Scientist: The target is acylphosphatase from Rhodocyclales: MPDHSKPATSLVLRVRGKVQGVGYRAAAQAEALRLGLQGWVRNRADGSVEALVAGSEEAVERFVEWSRSGPPAAKVAEVACSPAAEEAPAGPFGVRPTY

The starting nanobody, numbered sequentially along its chain, is: QVQLVESGGGLVQAGGSLRLSCAASGRTSMLQEMGWYRQAPGKQRELVAAIFLRFIKIYGDFVKGRFTISRGNAKNTVYLQMNSLSVEDTAVYYCAAGNDVRISRNGGAPIPEGYWGQGTQVTVSS

Computed backbone of the complex, before any changes:
């Protein structure tokens, strides 16, 4: 049986727009936890939000679709996606310090 | 050096269905996006549907669940199933492919070195 700690797909997102100071990280954490995703989210110094999400392709796809809108106060202009070079950390989806 | 060939367009009555096909050939191993865009006379080209990274499906807002994009078993083929068509769907439909993944608010944007087919006409009569 597959090990639940080794998700099928890992993805890095970079979200640009009016996305900091609007509750994006907290909303992303809540959505990722609802979808059963591992990973993390953080603000970047350039004003973007960065996330690593790992889980089933279905859950990752749903997170990407959600990220195009984010929380109500966000104005997302673009979501850039790439396969993750690193594995998601163990434990629940977390918020990381600004990088 | 990628060629895209569309098929499946034509004339259909409102409420009807069509299925478009697009086959990519040539140097296709680096493609990260394939999808469909449309252009009605006097309007800008707009995203209909695209598949990114082999599994992420994004649709234009106007689709509202009526269209479904899928990949064929043969690599480098995508299909667009269009149901519940209306006269507003009349346009030239273009297959597009590219090596980059950027998802705008209205779906993926064309990439600078992206590939385009010749287009297939879809005409929906009332």

Colleague: All structures and binding effects here are computed, and only experiments could confirm them.

Scientist: The first trial changes the binder by Phe55→Tyr + Ile103→Val + Arg105→Gln. What happens?

Colleague: The modelled interaction gets weaker. Beforehand, Phe55 in the CDR2 loop rests against target Thr9, Glu57 and Val60, while Ile103 and Arg105 in CDR3 engage target Arg68. The variant cannot be placed reliably, so no single replacement can be blamed.

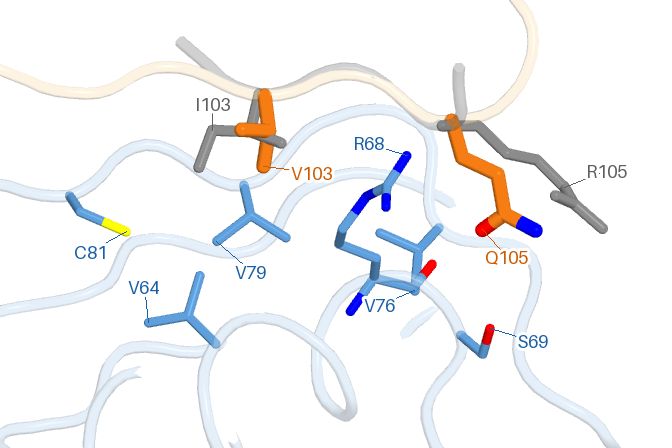
Ile103→Val and Arg105→Gln, with old side chains gray, new ones orange, and target residues including Arg68 and Val79 blue. Throughout, dashed lines are the polar contacts of just the one model drawn; the discussion ignores those that don't recur across predictions.

Scientist: What about Lys57→Asn + Ile58→Lys in CDR2?

Colleague: That is expected to hurt. Position 57 loses its backbone hydrogen bond to target Glu61, and position 58 leaves target Arg68, perhaps because lysine and arginine repel each other. The binder shifts, and its Phe55 loses its packing.

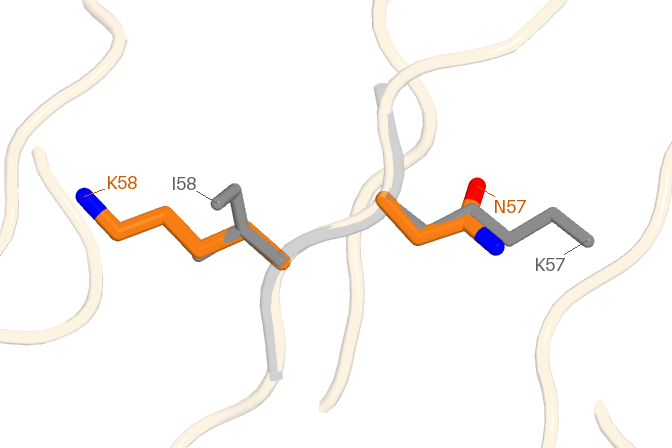
Ile58→Lys and Lys57→Asn, with the old binder laid onto the new pose.

Scientist: And Asn99→Glu + Arg102→Ile in CDR3?

Colleague: The modelled interaction gets stronger, and this becomes the working design. Position 99 has no stable contact either way, and Ile102 lies against target Glu78 as arginine did. Isoleucine favors an extended backbone, which may suit a segment running beside a target strand, but neither replacement is tested alone.

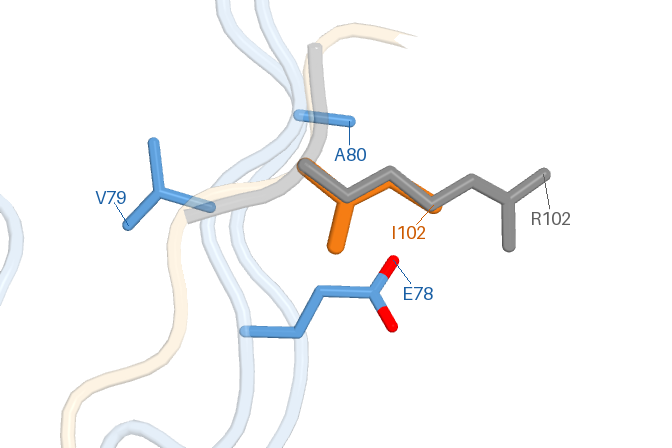
Arg102→Ile beside target Glu78, Val79 and Ala80.

Scientist: What does Ile103→Val do by itself?

Colleague: The modelled interaction stays about the same, so Ile103 remains. Valine keeps the backbone hydrogen bond with target Val79 and trades packing against Arg68 for Val64 and Cys81. Either branched, nonpolar side chain seems to fit.

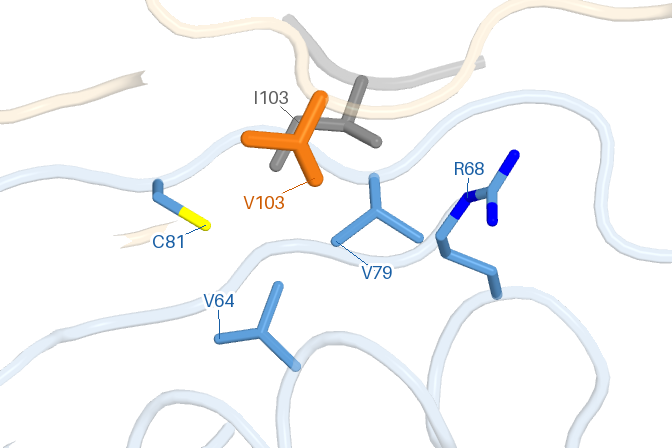
Ile103→Val among target Val64, Arg68, Val79 and Cys81.

Scientist: How does Val101→Met fare, in the same loop?

Colleague: It is expected to hurt. Both residues pair with the backbone of target Cys81 and pack against it, and binder Gln32 and Phe52 even gain contacts. The contacts don't explain this result.

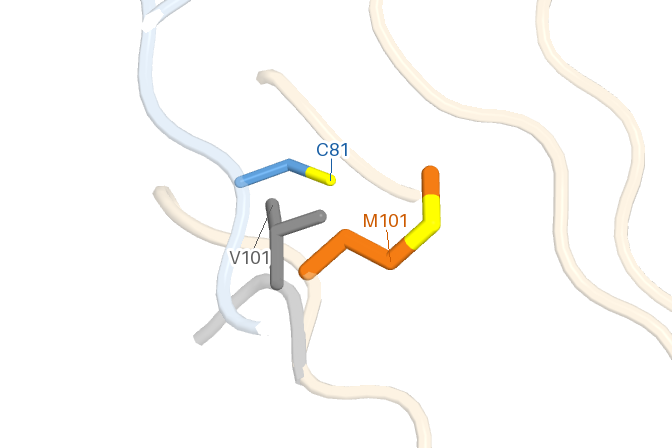
Val101→Met next to target Cys81.

Scientist: Back in CDR2, what comes of Ile58→Asp?

Colleague: The modelled interaction gets much weaker. Aspartate forms a salt bridge with target Arg68, where isoleucine packed. However, the binder shifts, losing the backbone hydrogen bond from Lys57 to target Glu61 and the packing of Val101 against target Cys81. The charge pair apparently cannot repay that disruption.

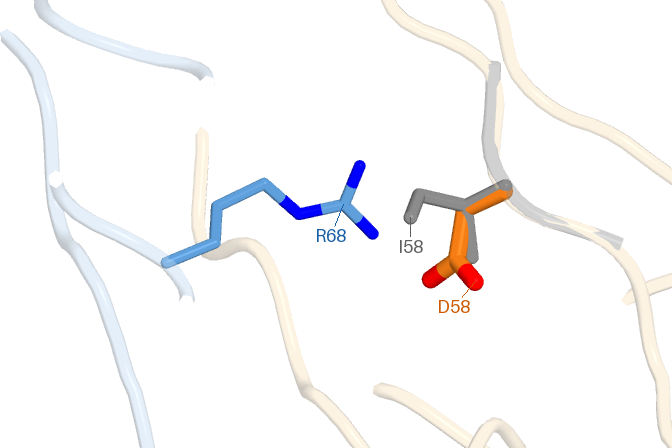
Ile58→Asp by target Arg68, with the old binder laid onto the new pose.

Scientist: And Asp100→Ser in CDR3?

Colleague: That is expected to help, and it joins the working design. Neither residue touches the target consistently, but binder Lys57 gains a salt bridge with target Glu61. The benefit may be indirect, perhaps from removing a negative charge near a glutamate-rich surface.

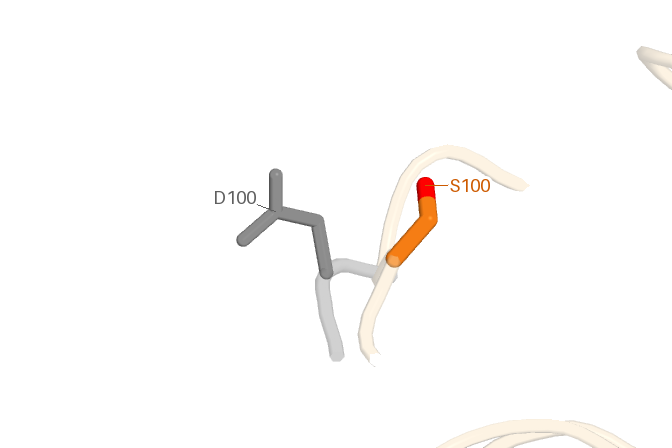
Asp100→Ser in the binder.

Scientist: What follows from Ile56→Leu + Ile58→Phe + Val101→Met?

Colleague: A weaker modelled interaction. Leu56 exchanges target Leu11 for Glu61, and Phe58 reaches target Val64 as well as Arg68. Met101 keeps only its backbone bond with target Cys81, while binder Leu53 leaves target Cys81 and Ser82. Gains on the helix may come at the strand's expense.

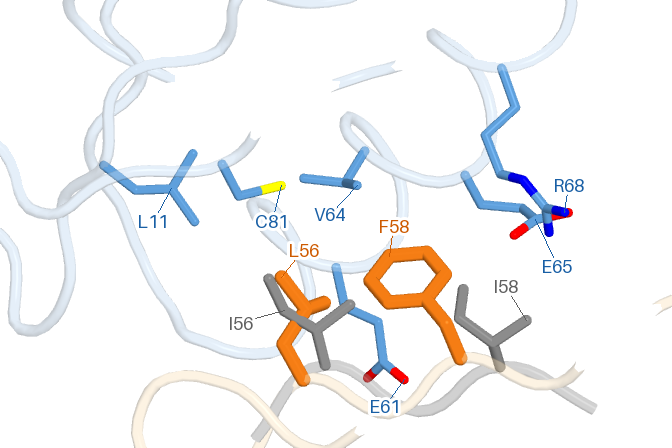
Ile56→Leu and Ile58→Phe with target residues including Leu11, Glu61, Val64 and Arg68.

Scientist: How about Leu53→Gly + Phe55→Ser, both in CDR2?

Colleague: The pair is expected to hurt badly. Glycine gives up leucine's packing along target Cys81, Ser82 and Pro83. Serine hydrogen-bonds to target Glu57 but no longer covers Thr9 and Val60. The binder shifts, plausibly because so much nonpolar surface disappears at once.

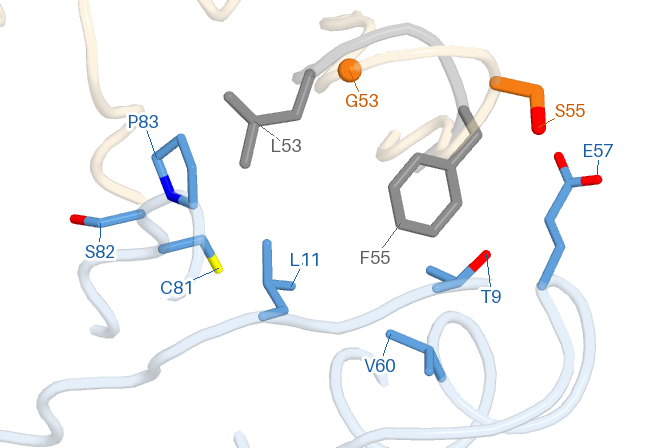
Phe55→Ser and Leu53→Gly with target residues including Thr9, Glu57, Val60 and Pro83.

Scientist: What about Gln32→Arg + Val101→Met, which brings in CDR1?

Colleague: The modelled interaction weakens. Gln32 had no lasting contact, and Arg32 only grazes target Pro83. Met101 holds valine's contacts, but binder Lys57 loses its salt bridge and Ile103 comes away from target Val64 and Cys81, which may account for the decline.

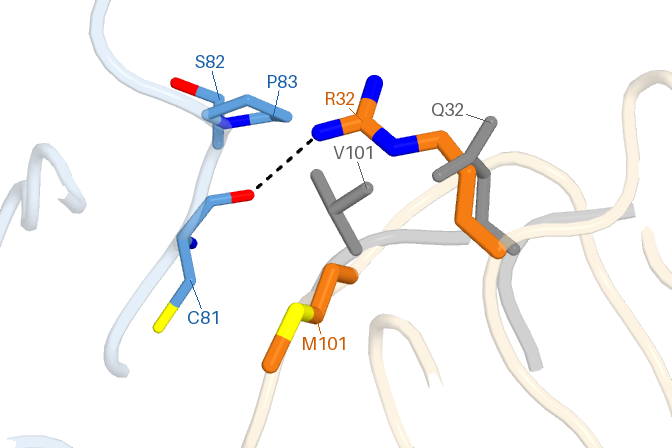
Val101→Met and Gln32→Arg near target Cys81, Ser82 and Pro83.

Scientist: And Val101→Trp + Ile103→Thr + Asn106→Val along CDR3?

Colleague: Here the modelled interaction gets far weaker. The original residues make backbone hydrogen bonds with target Cys81, Val79 and Ala77 respectively, like a neighboring strand in a sheet. That pairing is lost, although Trp101 still leans on Cys81. Tryptophan's bulk or threonine's polarity could be responsible, as could the change at 106.

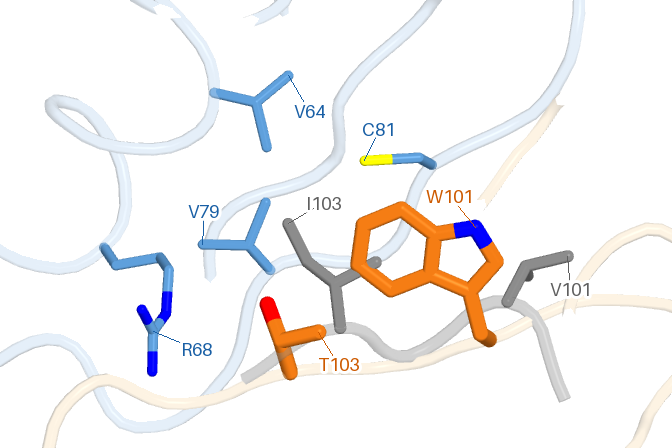
Ile103→Thr and Val101→Trp with target Val64, Arg68, Val79 and Cys81.

Scientist: What does Gln32→Arg + Phe55→Ser + Ile56→Leu do?

Colleague: The modelled interaction gets stronger, and all three enter the working design. In a shifted pose, Arg32 hydrogen-bonds to the backbone of target Ser10 and lies against Leu11. Ser55 swaps phenylalanine's packing for hydrogen bonds to target Glu61, and Leu56 moves off target Leu11 to sit along Glu61, Val64 and Glu65 of the helix. Binder Phe52 now covers target Leu11 and Cys81, and Leu53 moves to the helix. Each replacement appeared earlier in a combination predicted to be weaker, so their value seems to depend on their partners.

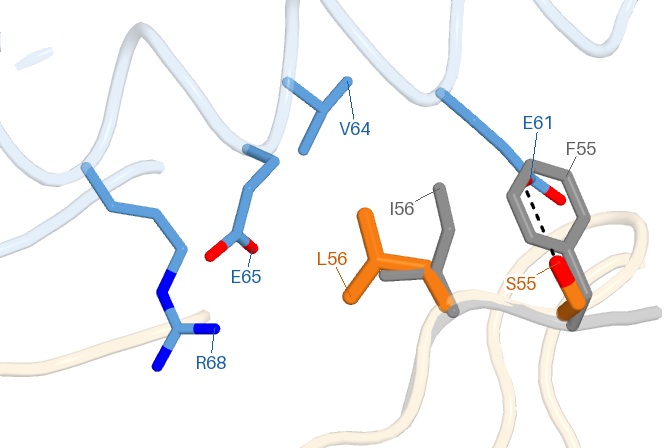
Ile56→Leu and Phe55→Ser by target Glu61, Val64 and Glu65, with the old binder laid onto the new pose.

Scientist: From there, what about Leu53→Gly + Val101→Met + Arg105→Ser?

Colleague: That is expected to hurt a great deal. Leu53 nestled against target Glu57, Val60 and Glu61, whereas glycine merely brushes the glutamates. Met101 and Ser105 keep their backbone pairing but stop packing against target Cys81 and Ala77. A new hydrogen bond from Ser105 to target Val76 evidently does not compensate.

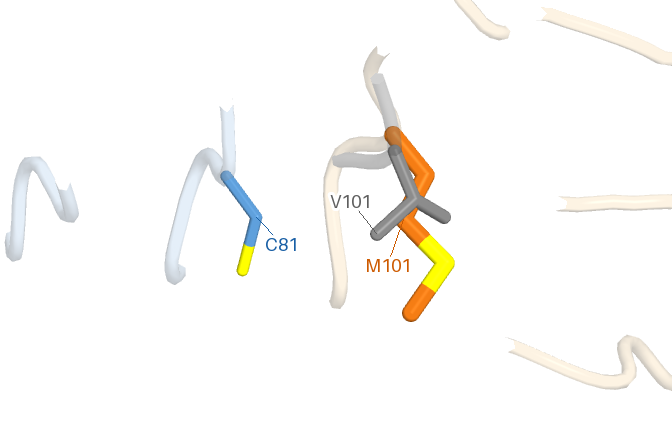
Val101→Met beside target Cys81.

Scientist: And Leu53→Gly alone?

Colleague: The modelled interaction gets much weaker. Position 53 loses its hold on the helix, the pose shifts, and hydrogen bonds break between binder Arg32 and target Ser10, and between the CDR2 backbone and target Glu61. Leucine probably anchors the loop in a way that flexible glycine, with no side chain, cannot.

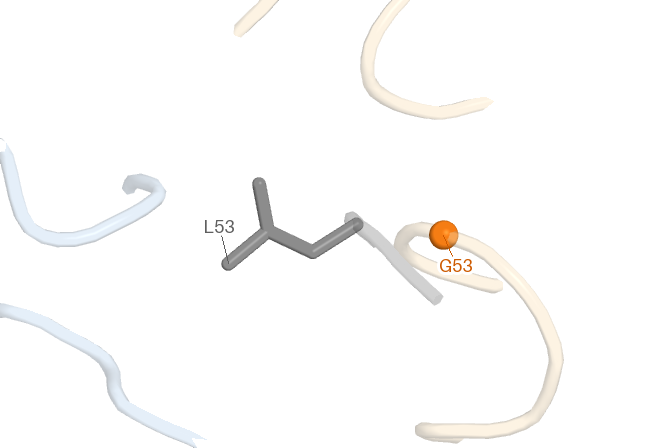
Leu53→Gly, with the old binder laid onto the new pose.

Scientist: How does Phe52→Tyr + Arg54→His + Arg105→Ser turn out?

Colleague: It is expected to hurt substantially. His54 and Ser105 preserve their predecessors' contacts, but Tyr52 leaves target Leu11 and Cys81 and only skims Glu61. A hydroxyl may be unwelcome on that nonpolar patch, though this trial does not isolate it.

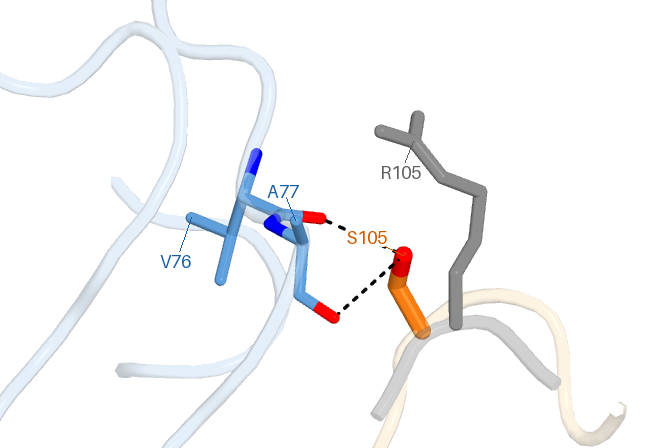
Arg105→Ser near target Val76 and Ala77.

Scientist: What about Ser104→Ala + Gly108→Asn in CDR3?

Colleague: The modelled interaction gets weaker. Position 104 stays at the fringe of target Ala77 and Glu78, and position 108 has no regular partner before or after, so the contacts offer no explanation.

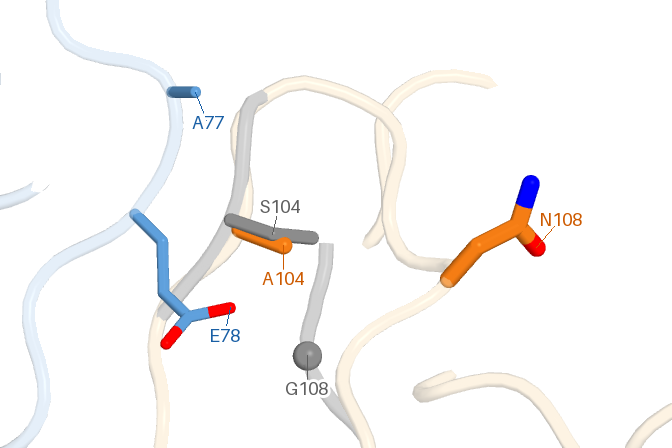
Ser104→Ala and Gly108→Asn with target Ala77 and Glu78.

Scientist: What does Val101→Met do in the current working design?

Colleague: It is expected to make little difference, and valine stays. Methionine retains the backbone bond with target Cys81 but loses the packing. Its predicted cost thus varies with the surrounding design, and neither setting shows a gain.

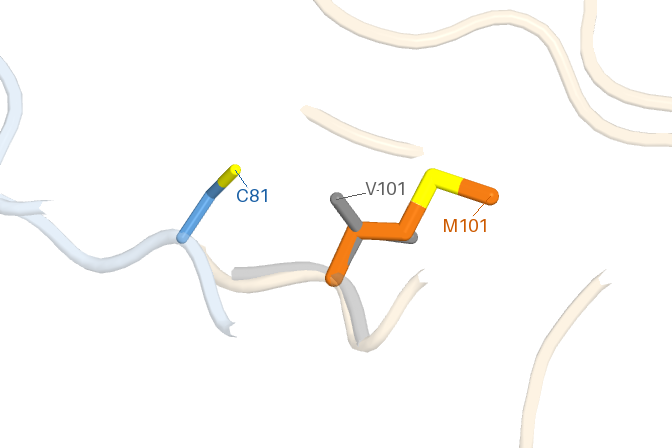
Val101→Met alongside target Cys81.

Scientist: And Pro112→Leu, further along CDR3?

Colleague: That is expected to hurt. Neither residue settles against the target, and binder Arg54 actually gains packing against target Glu58. The contacts leave this unexplained, though proline's rigidity might support the loop.

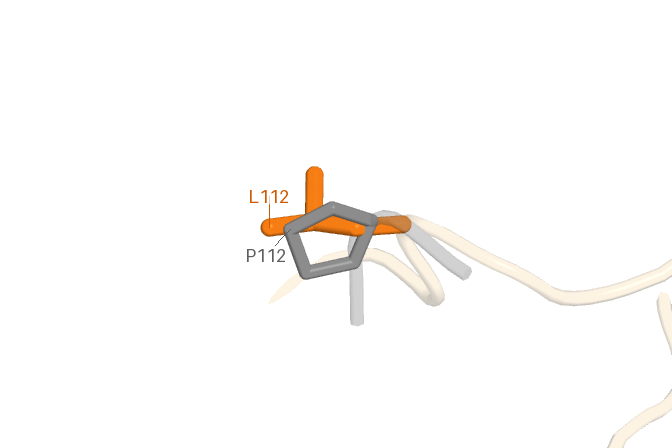
Pro112→Leu in the binder.

Scientist: What happens with Phe52→Leu + Ser55→Thr + Ile103→Asn?

Colleague: The modelled interaction gets far weaker, and the binder adopts a different pose. Thr55 keeps hydrogen bonds to target Glu61 and adds Glu65, but Leu52 leaves target Leu11 and Cys81. Asn103 loses both the packing against target Arg68 and the backbone bond with Val79. Losing those nonpolar anchors probably outweighs the polar gain.

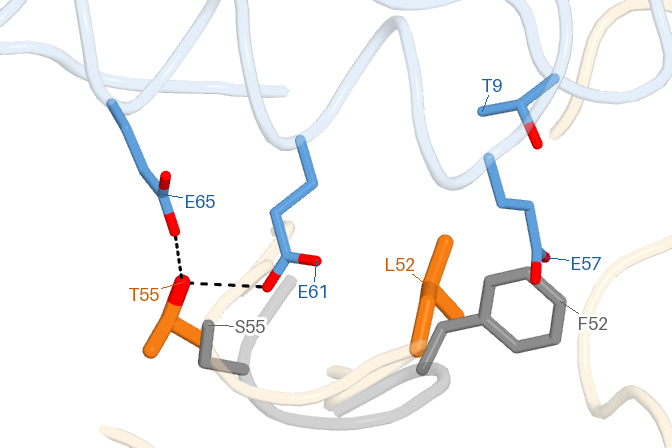
Ser55→Thr and Phe52→Leu near target Glu57, Glu61 and Glu65, with the old binder laid onto the new pose.

Scientist: Which design is best overall?

Colleague: The working design, carrying Gln32→Arg + Phe55→Ser + Ile56→Leu + Asn99→Glu + Asp100→Ser + Arg102→Ile. Its modelled interaction is much stronger than at the start, and its interface is predicted with confidence. Its sequence is: QVQLVESGGGLVQAGGSLRLSCAASGRTSMLREMGWYRQAPGKQRELVAAIFLRSLKIYGDFVKGRFTISRGNAKNTVYLQMNSLSVEDTAVYYCAAGESVIISRNGGAPIPEGYWGQGTQVTVSS

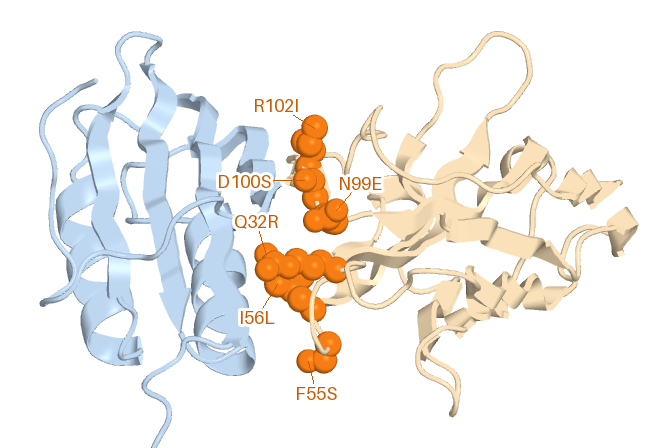
The whole final complex, with the target pale blue, the binder pale orange, and side chains that differ from the start as orange spheres.

Scientist: So what does this target want from a binder?

Colleague: The predictions favor a CDR3 that runs beside the target's strand, with binder positions 101, 103 and 105 pairing backbone to backbone with target Cys81, Val79 and Ala77. Branched, nonpolar side chains suit this stretch: valine at 101, isoleucine at 102, and isoleucine or valine at 103. Serine is preferred to aspartate at 100.

In CDR2, they favor Phe52 over target Leu11 and Cys81, leucines at 53 and 56 against the helix, and a small hydroxyl side chain at 55 facing target Glu61. Binder Arg32 reaches target Ser10 and Leu11, though the replacements at 32, 55 and 56 are supported only as a set.

They disfavor glycine at 53, aspartate at 58 and leucine at 112, along with combinations that put polar residues at 103 or dislodge Phe52. A new salt bridge or hydrogen bond is not expected to help if it costs the strand pairing or the nonpolar packing around it.